# A nanobody against Cocleimonas thioredoxin

The target was a thioredoxin from Cocleimonas, a member of a family of small proteins known for thiol-disulfide exchange. The site comprised its N-terminal strand, a short helix with acidic side chains, and the neighboring loops and strands.

Target sequence: MNKVAELDEFTIHEVLSDLDGIALVFFSGPHCASCHHLKSLLNTEFKKFVDHFHDFAAFEIKADKAAALVNEFGVFHLPSMYLYNDGEFHCELHAEAITRKLIEAIELALTKPAEEEP

Starting nanobody: QVQLVESGGGLVQAGGSLRLSCAASGFISNNPHMAWYRQAPGKEREWVAAISRKSGSTRYADSVKGRFTISRDNAKNTVYLQMNSLKPEDTAVYYCNVIDVDWRTGSTNYWGQGTQVTVSA

Predicted complex (target, then binder):
Amino acid sequence: MNKVAELDEFTIHEVLSDLDGIALVFFSGPHCASCHHLKSLLNTEFKKFVDHFHDFAAFEIKADKAAALVNEFGVFHLPSMYLYNDGEFHCELHAEAITRKLIEAIELALTKPAEEEP
Amino acid sequence: QVQLVESGGGLVQAGGSLRLSCAASGFISNNPHMAWYRQAPGKEREWVAAISRKSGSTRYADSVKGRFTISRDNAKNTVYLQMNSLKPEDTAVYYCNVIDVDWRTGSTNYWGQGTQVTVSA
């Protein structure tokens, strides 16, 4: 069951700004094996993220279809991950696509002040 | 199973009005993000209007501002698009889009099958 909705330049700001809780947003491409792995992990392990963070959501932006967002975020590698907290941009997230590592990276990121939105 | 059913399309003369509806059923959270898109023959699908989940604030593509109004009835899980002062360039298949964020379904993007709007000169 797919638990990772696709966003585009027309939906991202309104969808994310309305969220209470944590949102993980990642850019993907059609020939990116690590992107497919990340999406599969988020789908199959979704319950673990919700159990840990309570209010958690994940979103995909397809880089080949959303050039305006690629430029806005300065995306130069895939996947690129970004964290939103309570509707506000928090940071670019750097972590291995392993459930425990992602949870730890998100926890660490949330102890730091929000970065400047790109 | 979530289902989106658009209705209200048809043939209308330029200057006329139509009201589109999109009724949602199944597991959808209260007040999901809702939008209308359209696609004319041979063109890319384009965004038309959106209504936010929480605030109910509305946004419109420049080509429809002042002519189209999006609204919603949360009790019926239905979104509407009132289209006034229609022009031949508004001719397209109109699609309902729902983005639902819910602990049960996660974040899910739903599309309707579309309803045809044809505006004659």

Numbering runs sequentially along each chain, without an antibody scheme. All structures here were modelled, so every effect on binding is a prediction rather than a measurement.

At the start, the nanobody's CDR3 loop paired with the target's N-terminal strand, while CDR1 and CDR2 faced the helix. Framework residues Tyr37 and Trp47 met target Asp8 and Phe10. Each design was built on and compared with the parent, the best design up to that point.

## The acidic patch and the hydrophobic surface nearby

With glutamate in place of Lys54 and asparagine in place of Ser107, the nanobody ranked worse. No reliable pose emerged. Binder Lys54 had formed a salt bridge with target Asp20 and touched Asp18, so a negative charge there may have been repelled. Binder Ser107 had lain against target Lys3 through Ala5 and Phe59, where asparagine might not fit. Either mutation could have been responsible.

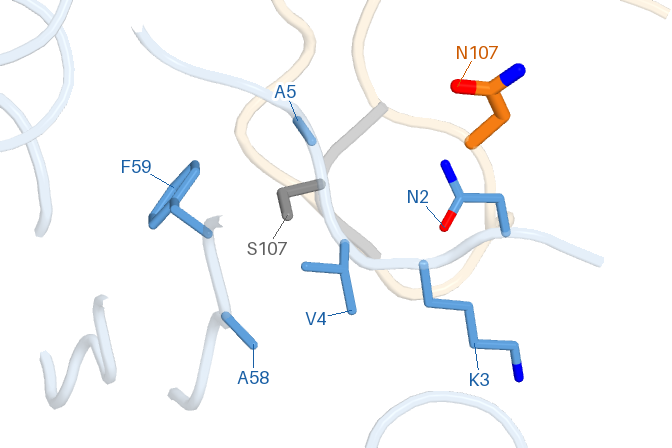
Asparagine in place of Ser107, laid onto the parent's pose near target Lys3, Ala5 and Phe59, with the old side chain gray, the new one orange and target residues blue. Each close-up shows one of several predicted models, with close polar atoms joined by dashes; only those that persist from model to model count as bonds in the text.

Arginine in place of Ile99 reduced predicted binding. The isoleucine had rested on target Thr11 and Val15, and the variant could not be placed with confidence. A long, charged side chain probably suited this largely nonpolar spot poorly, and the parent was kept.

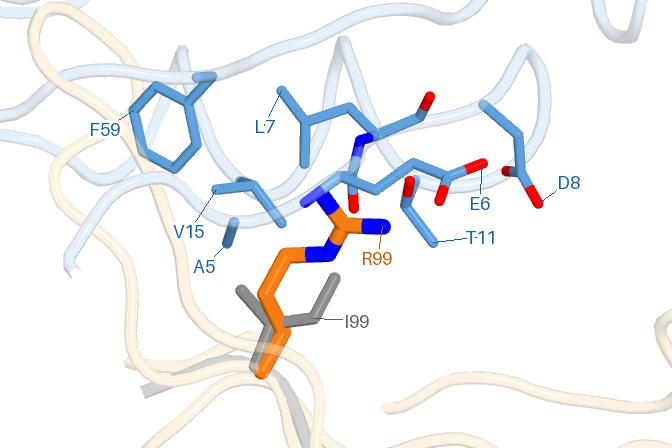
Arginine in place of Ile99, overlaid on the parent's pose near target Thr11, Val15 and Phe59.

## CDR1, CDR2 and the target helix

Isoleucine in place of Thr58 was computed to be favorable and was carried forward. Neither residue made lasting contact with the target, so the contacts offered no explanation.

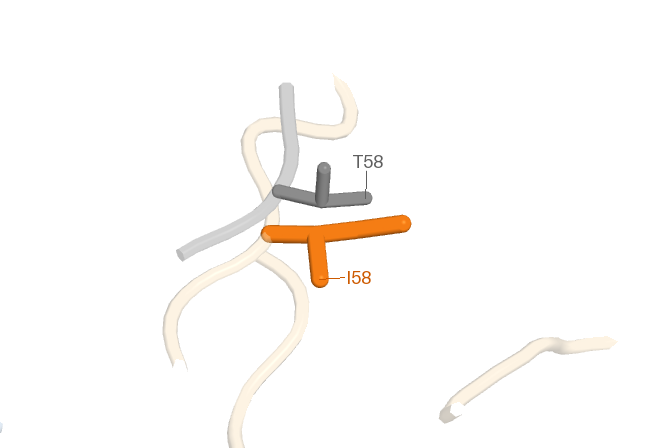
Isoleucine in place of Thr58, with no target residue close enough to draw.

Glutamine in place of Pro32, together with phenylalanine in place of Ser52, strengthened the modelled interaction. Binder Ser52 had only grazed target Glu14 and Asp18, whereas the aromatic ring packed against Glu14 and Val15. Binder Ser55 gained hydrogen bonds to Glu14 and Asp18, although Arg53 lost its backbone bonds with Asp18. Position 32 had no persistent contact before or after. Better coverage of the helix was a plausible cause, but the mutations were not separated, and both entered the parent.

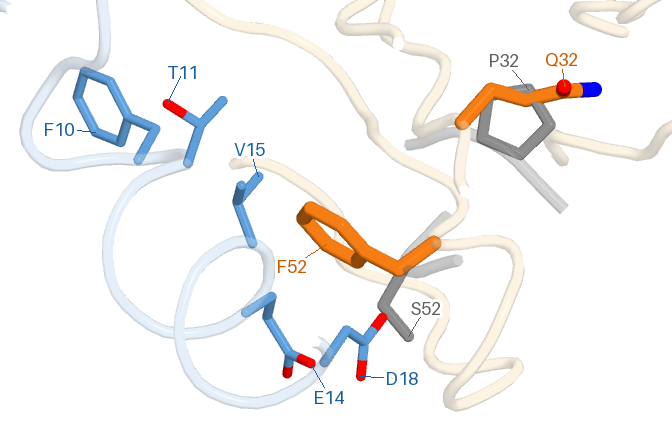
Phenylalanine in place of Ser52 and glutamine in place of Pro32, with target Thr11, Glu14, Val15 and Asp18.

Computed binding fell sharply with isoleucine in place of His33 and serine in place of Thr108. Binder position 33 kept its contact with target Val15 but lost Asp18, while position 108 still bonded to the backbone of target Asn2. These small differences did not account for so large a drop, and the pair was discarded.

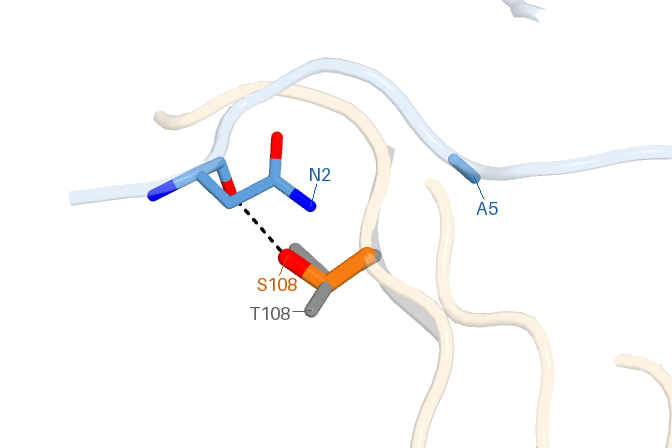
Serine in place of Thr108, beside target Asn2 and Ala5.

A design with leucine in place of His33 and glutamine in place of Asn109 ranked better and became the parent. The leucine packed on target Thr11 and Val15. It too gave up Asp18, so that loss alone was unlikely to explain the isoleucine result; side-chain shape may have mattered. Binder Gln109 preserved asparagine's packing on target Ala5 and Glu6 and its hydrogen bond to the Glu6 backbone. Nearby, binder Ile99 shifted from Thr11 to Ala5.

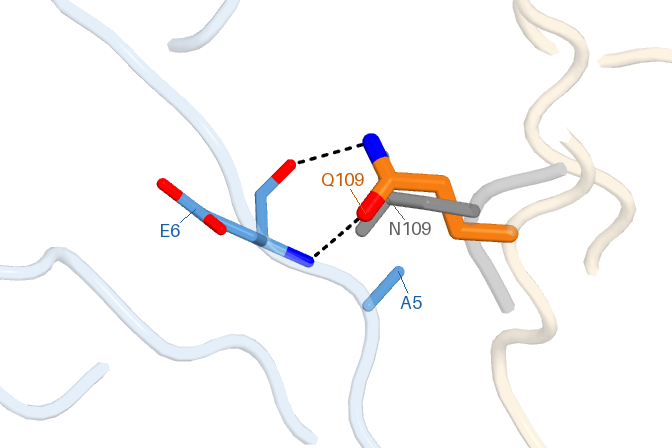
Glutamine in place of Asn109, beside target Ala5 and Glu6.

## CDR3 and the N-terminal strand

Isoleucine in place of Thr105 and alanine in place of Ser107 improved predicted binding, and both were retained. Binder Thr105 had scarcely reached target Lys3 and Phe46, but Ile105 made a backbone hydrogen bond to Lys3. Ala107 lost several of serine's hydrogen bonds, yet kept backbone pairing with Lys3 and Ala5 and packing on Phe59. The hydroxyl therefore seemed dispensable. Elsewhere, binder Arg53 gained a salt bridge with target Asp18 as Lys54 lost its bridge with Asp20.

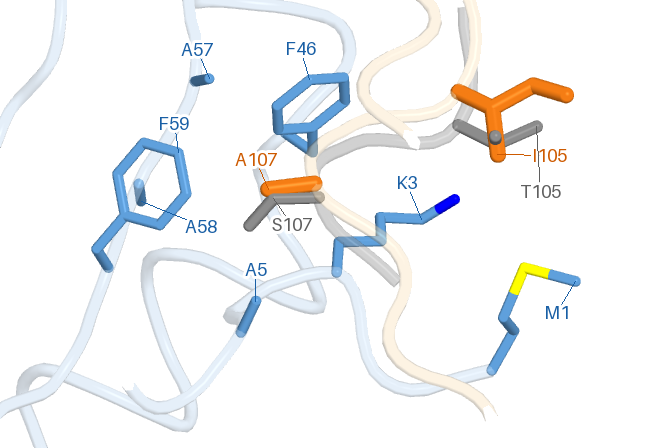
Alanine in place of Ser107 and isoleucine in place of Thr105, with target Lys3, Ala5, Phe46 and Phe59.

The ranking was far worse with asparagine in place of Arg104 and arginine in place of Gly106. No dependable pose was found, although the original residues had only brushed target Phe46 and, for the glycine, Lys3. Glycine permits backbone angles that other residues resist, so the loop may have needed it. The parent stood.

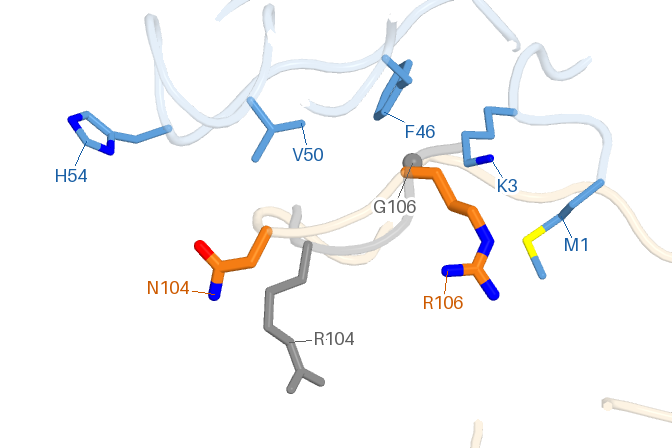
Arginine in place of Gly106 and asparagine in place of Arg104, near target Lys3, Phe46 and Val50.

Valine in place of Gly106, combined with isoleucine in place of Gln109, was computed to be strongly unfavorable and was dropped. The pose was again uncertain. This fit a need for glycine at 106, but isoleucine also removed the amide from a binder residue that had hydrogen-bonded to the target's Glu6 backbone.

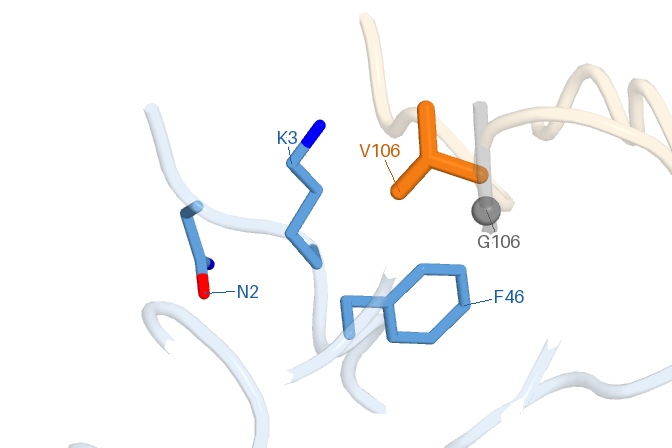
Valine in place of Gly106, near target Asn2, Lys3 and Phe46.

With leucine in place of Ile99, the modelled interaction got weaker, so isoleucine stayed. Binder position 99 traded target Ala5 for Val15. Binder Lys54 recovered its salt bridge with Asp20, but Arg53 lost Asp18, Val101 lost Phe59 and Trp103 lost Leu19. As with arginine, the result suggested that isoleucine's particular shape helped seat CDR3.

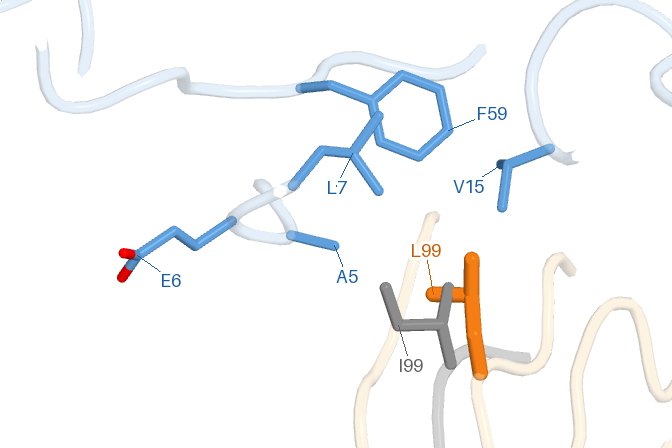
Leucine in place of Ile99, with target Ala5, Val15 and Phe59.

## Across the helix and its flanks

Tyrosine in place of Leu33 and threonine in place of Arg104 greatly reduced predicted binding, and neither was kept. The tyrosine added target Val15 to leucine's contact with Thr11, while position 104 remained peripheral. However, binder Phe52 lost Thr11, Ser57 lost its hydrogen bond to Glu14, and Arg53 lost its salt bridge. The larger ring may have displaced CDR2.

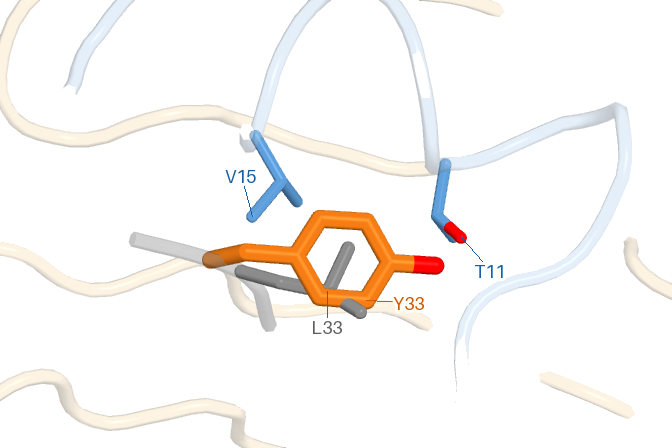
Tyrosine in place of Leu33, beside target Thr11 and Val15.

Computed binding went down with threonine in place of Phe52 and glycine in place of Thr108. Binder Phe52 had covered target Thr11, Glu14 and Val15, whereas threonine met Glu14 and Asp18. Position 108 exchanged packing on target Met1 for a faint contact with Ala5. Lost nonpolar coverage and a looser CDR3 were both possible causes, and the parent remained.

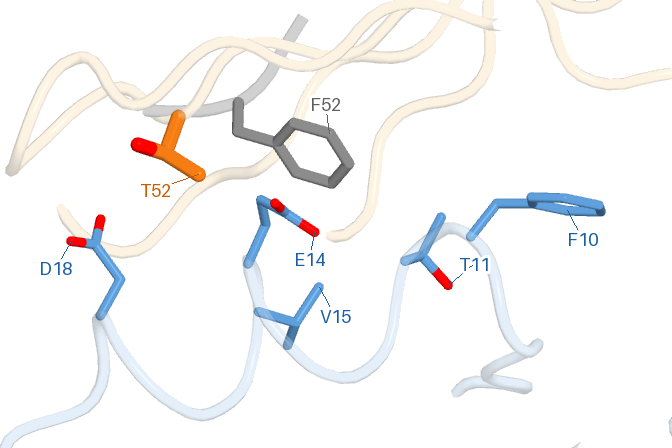
Threonine in place of Phe52, with target Thr11, Glu14, Val15 and Asp18.

Valine in place of Phe52 and asparagine in place of Ala107 gave a design that ranked much worse and was set aside. It had no convincing pose. Valine probably could not span the helix as the ring had. Asparagine at 107 had now accompanied an uncertain pose twice, suggesting little room between the target's strand and Phe59, though it was never tested alone.

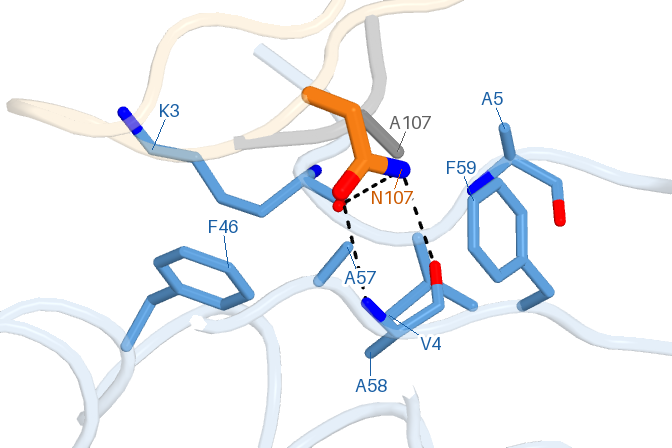
Asparagine in place of Ala107, among target Lys3, Ala5 and Phe59.

The modelled interaction became much weaker with methionine in place of Phe52 and valine in place of Ser57. Methionine retained only target Glu14 from the ring's contacts, and valine could not supply serine's hydrogen bond to that glutamate. Binder Arg53 also lost its salt bridge. CDR2 appeared to have loosened its hold on the helix, and the parent was unchanged.

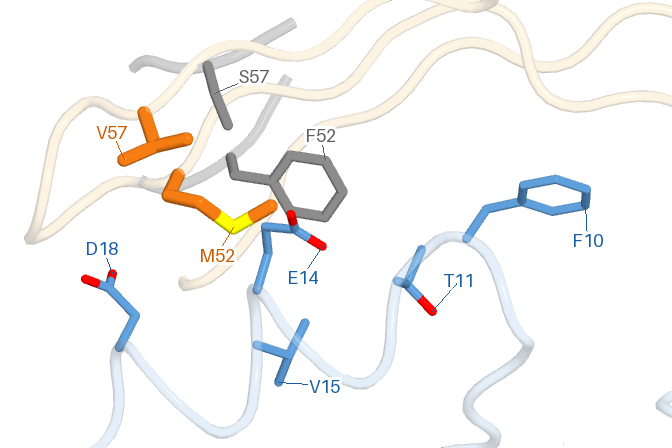
Methionine in place of Phe52 and valine in place of Ser57, with target Thr11, Glu14 and Val15.

Glutamine in place of Arg59 and histidine in place of Val101 were together computed to be very unfavorable, and were not adopted. Binder Arg59 had packed on target Phe10 and bonded to its backbone, which the shorter glutamine hardly reached. His101 kept target Leu19 and gained a hydrogen bond to Asp55, but lost Phe59. Binder Trp103 also came away from Leu19 and Gly21. The new polar contact apparently did not offset these losses.

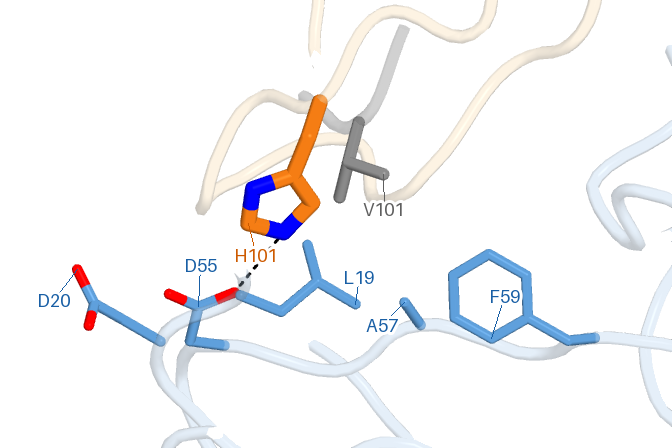
Histidine in place of Val101, with target Leu19, Asp55 and Phe59.

With serine in place of Arg104 and glutamine in place of Thr108, computed binding went up, and both were kept. Binder position 104 lost its marginal contact with target Phe46, while position 108 went from packing on Met1 to skimming Met1, Asn2 and Lys3. Binder Val101 lost Phe59, and Ala107 lost its backbone bond with Ala5. The contacts did not explain the gain.

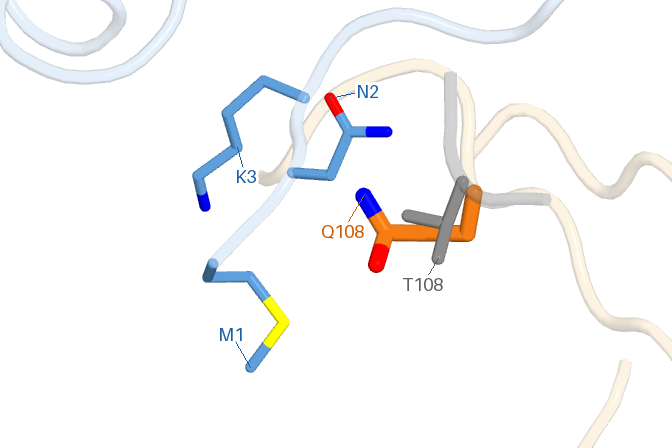
Glutamine in place of Thr108, near target Met1, Asn2 and Lys3.

## What the target favors

That last design was the best overall. It ranked far better than the starting nanobody, and its interface was predicted with confidence.

Final nanobody: QVQLVESGGGLVQAGGSLRLSCAASGFISNNQLMAWYRQAPGKEREWVAAIFRKSGSIRYADSVKGRFTISRDNAKNTVYLQMNSLKPEDTAVYYCNVIDVDWSIGAQQYWGQGTQVTVSA

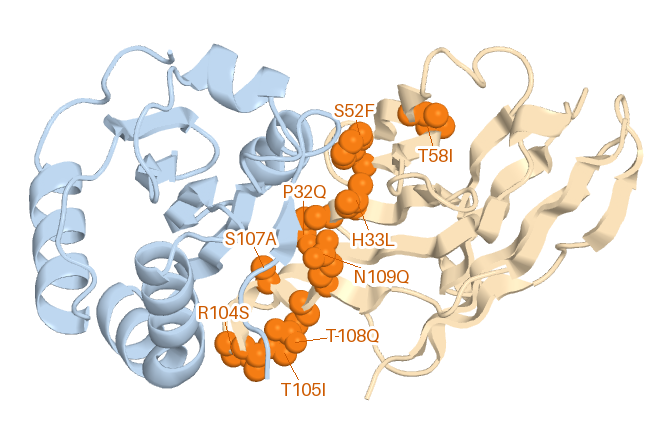
The final complex, with the target pale blue, the nanobody pale orange and side chains that differ from the start as orange spheres.

On the target helix, the predictions favor a broad aromatic side chain at binder position 52 over Thr11, Glu14 and Val15, with leucine at 33 beside it. Around these, they favor polar partners for the target's acids: binder Ser57 for Glu14, Arg53 and Lys54 for Asp18, and Tyr37 for Asp8. In the final model, binder Trp47 also packed on target Phe10, and Glu44 paired with Lys65.

In CDR3, they favor isoleucine at 99 against target Ala5, with Val101 and Trp103 over Leu19 and its surroundings. Along the target's strand, they favor a backbone bond from binder 105 to Lys3, glycine at 106, a small residue at 107 against Phe59, and an amide at 109 for the Glu6 backbone.

The predictions argue most directly against arginine or leucine at 99. Because the other mutations came in pairs, they argue more tentatively against negative charge at 54, isoleucine or tyrosine at 33, added bulk at 106 or 107, and replacing Phe52, Ser57, Arg59 or Val101.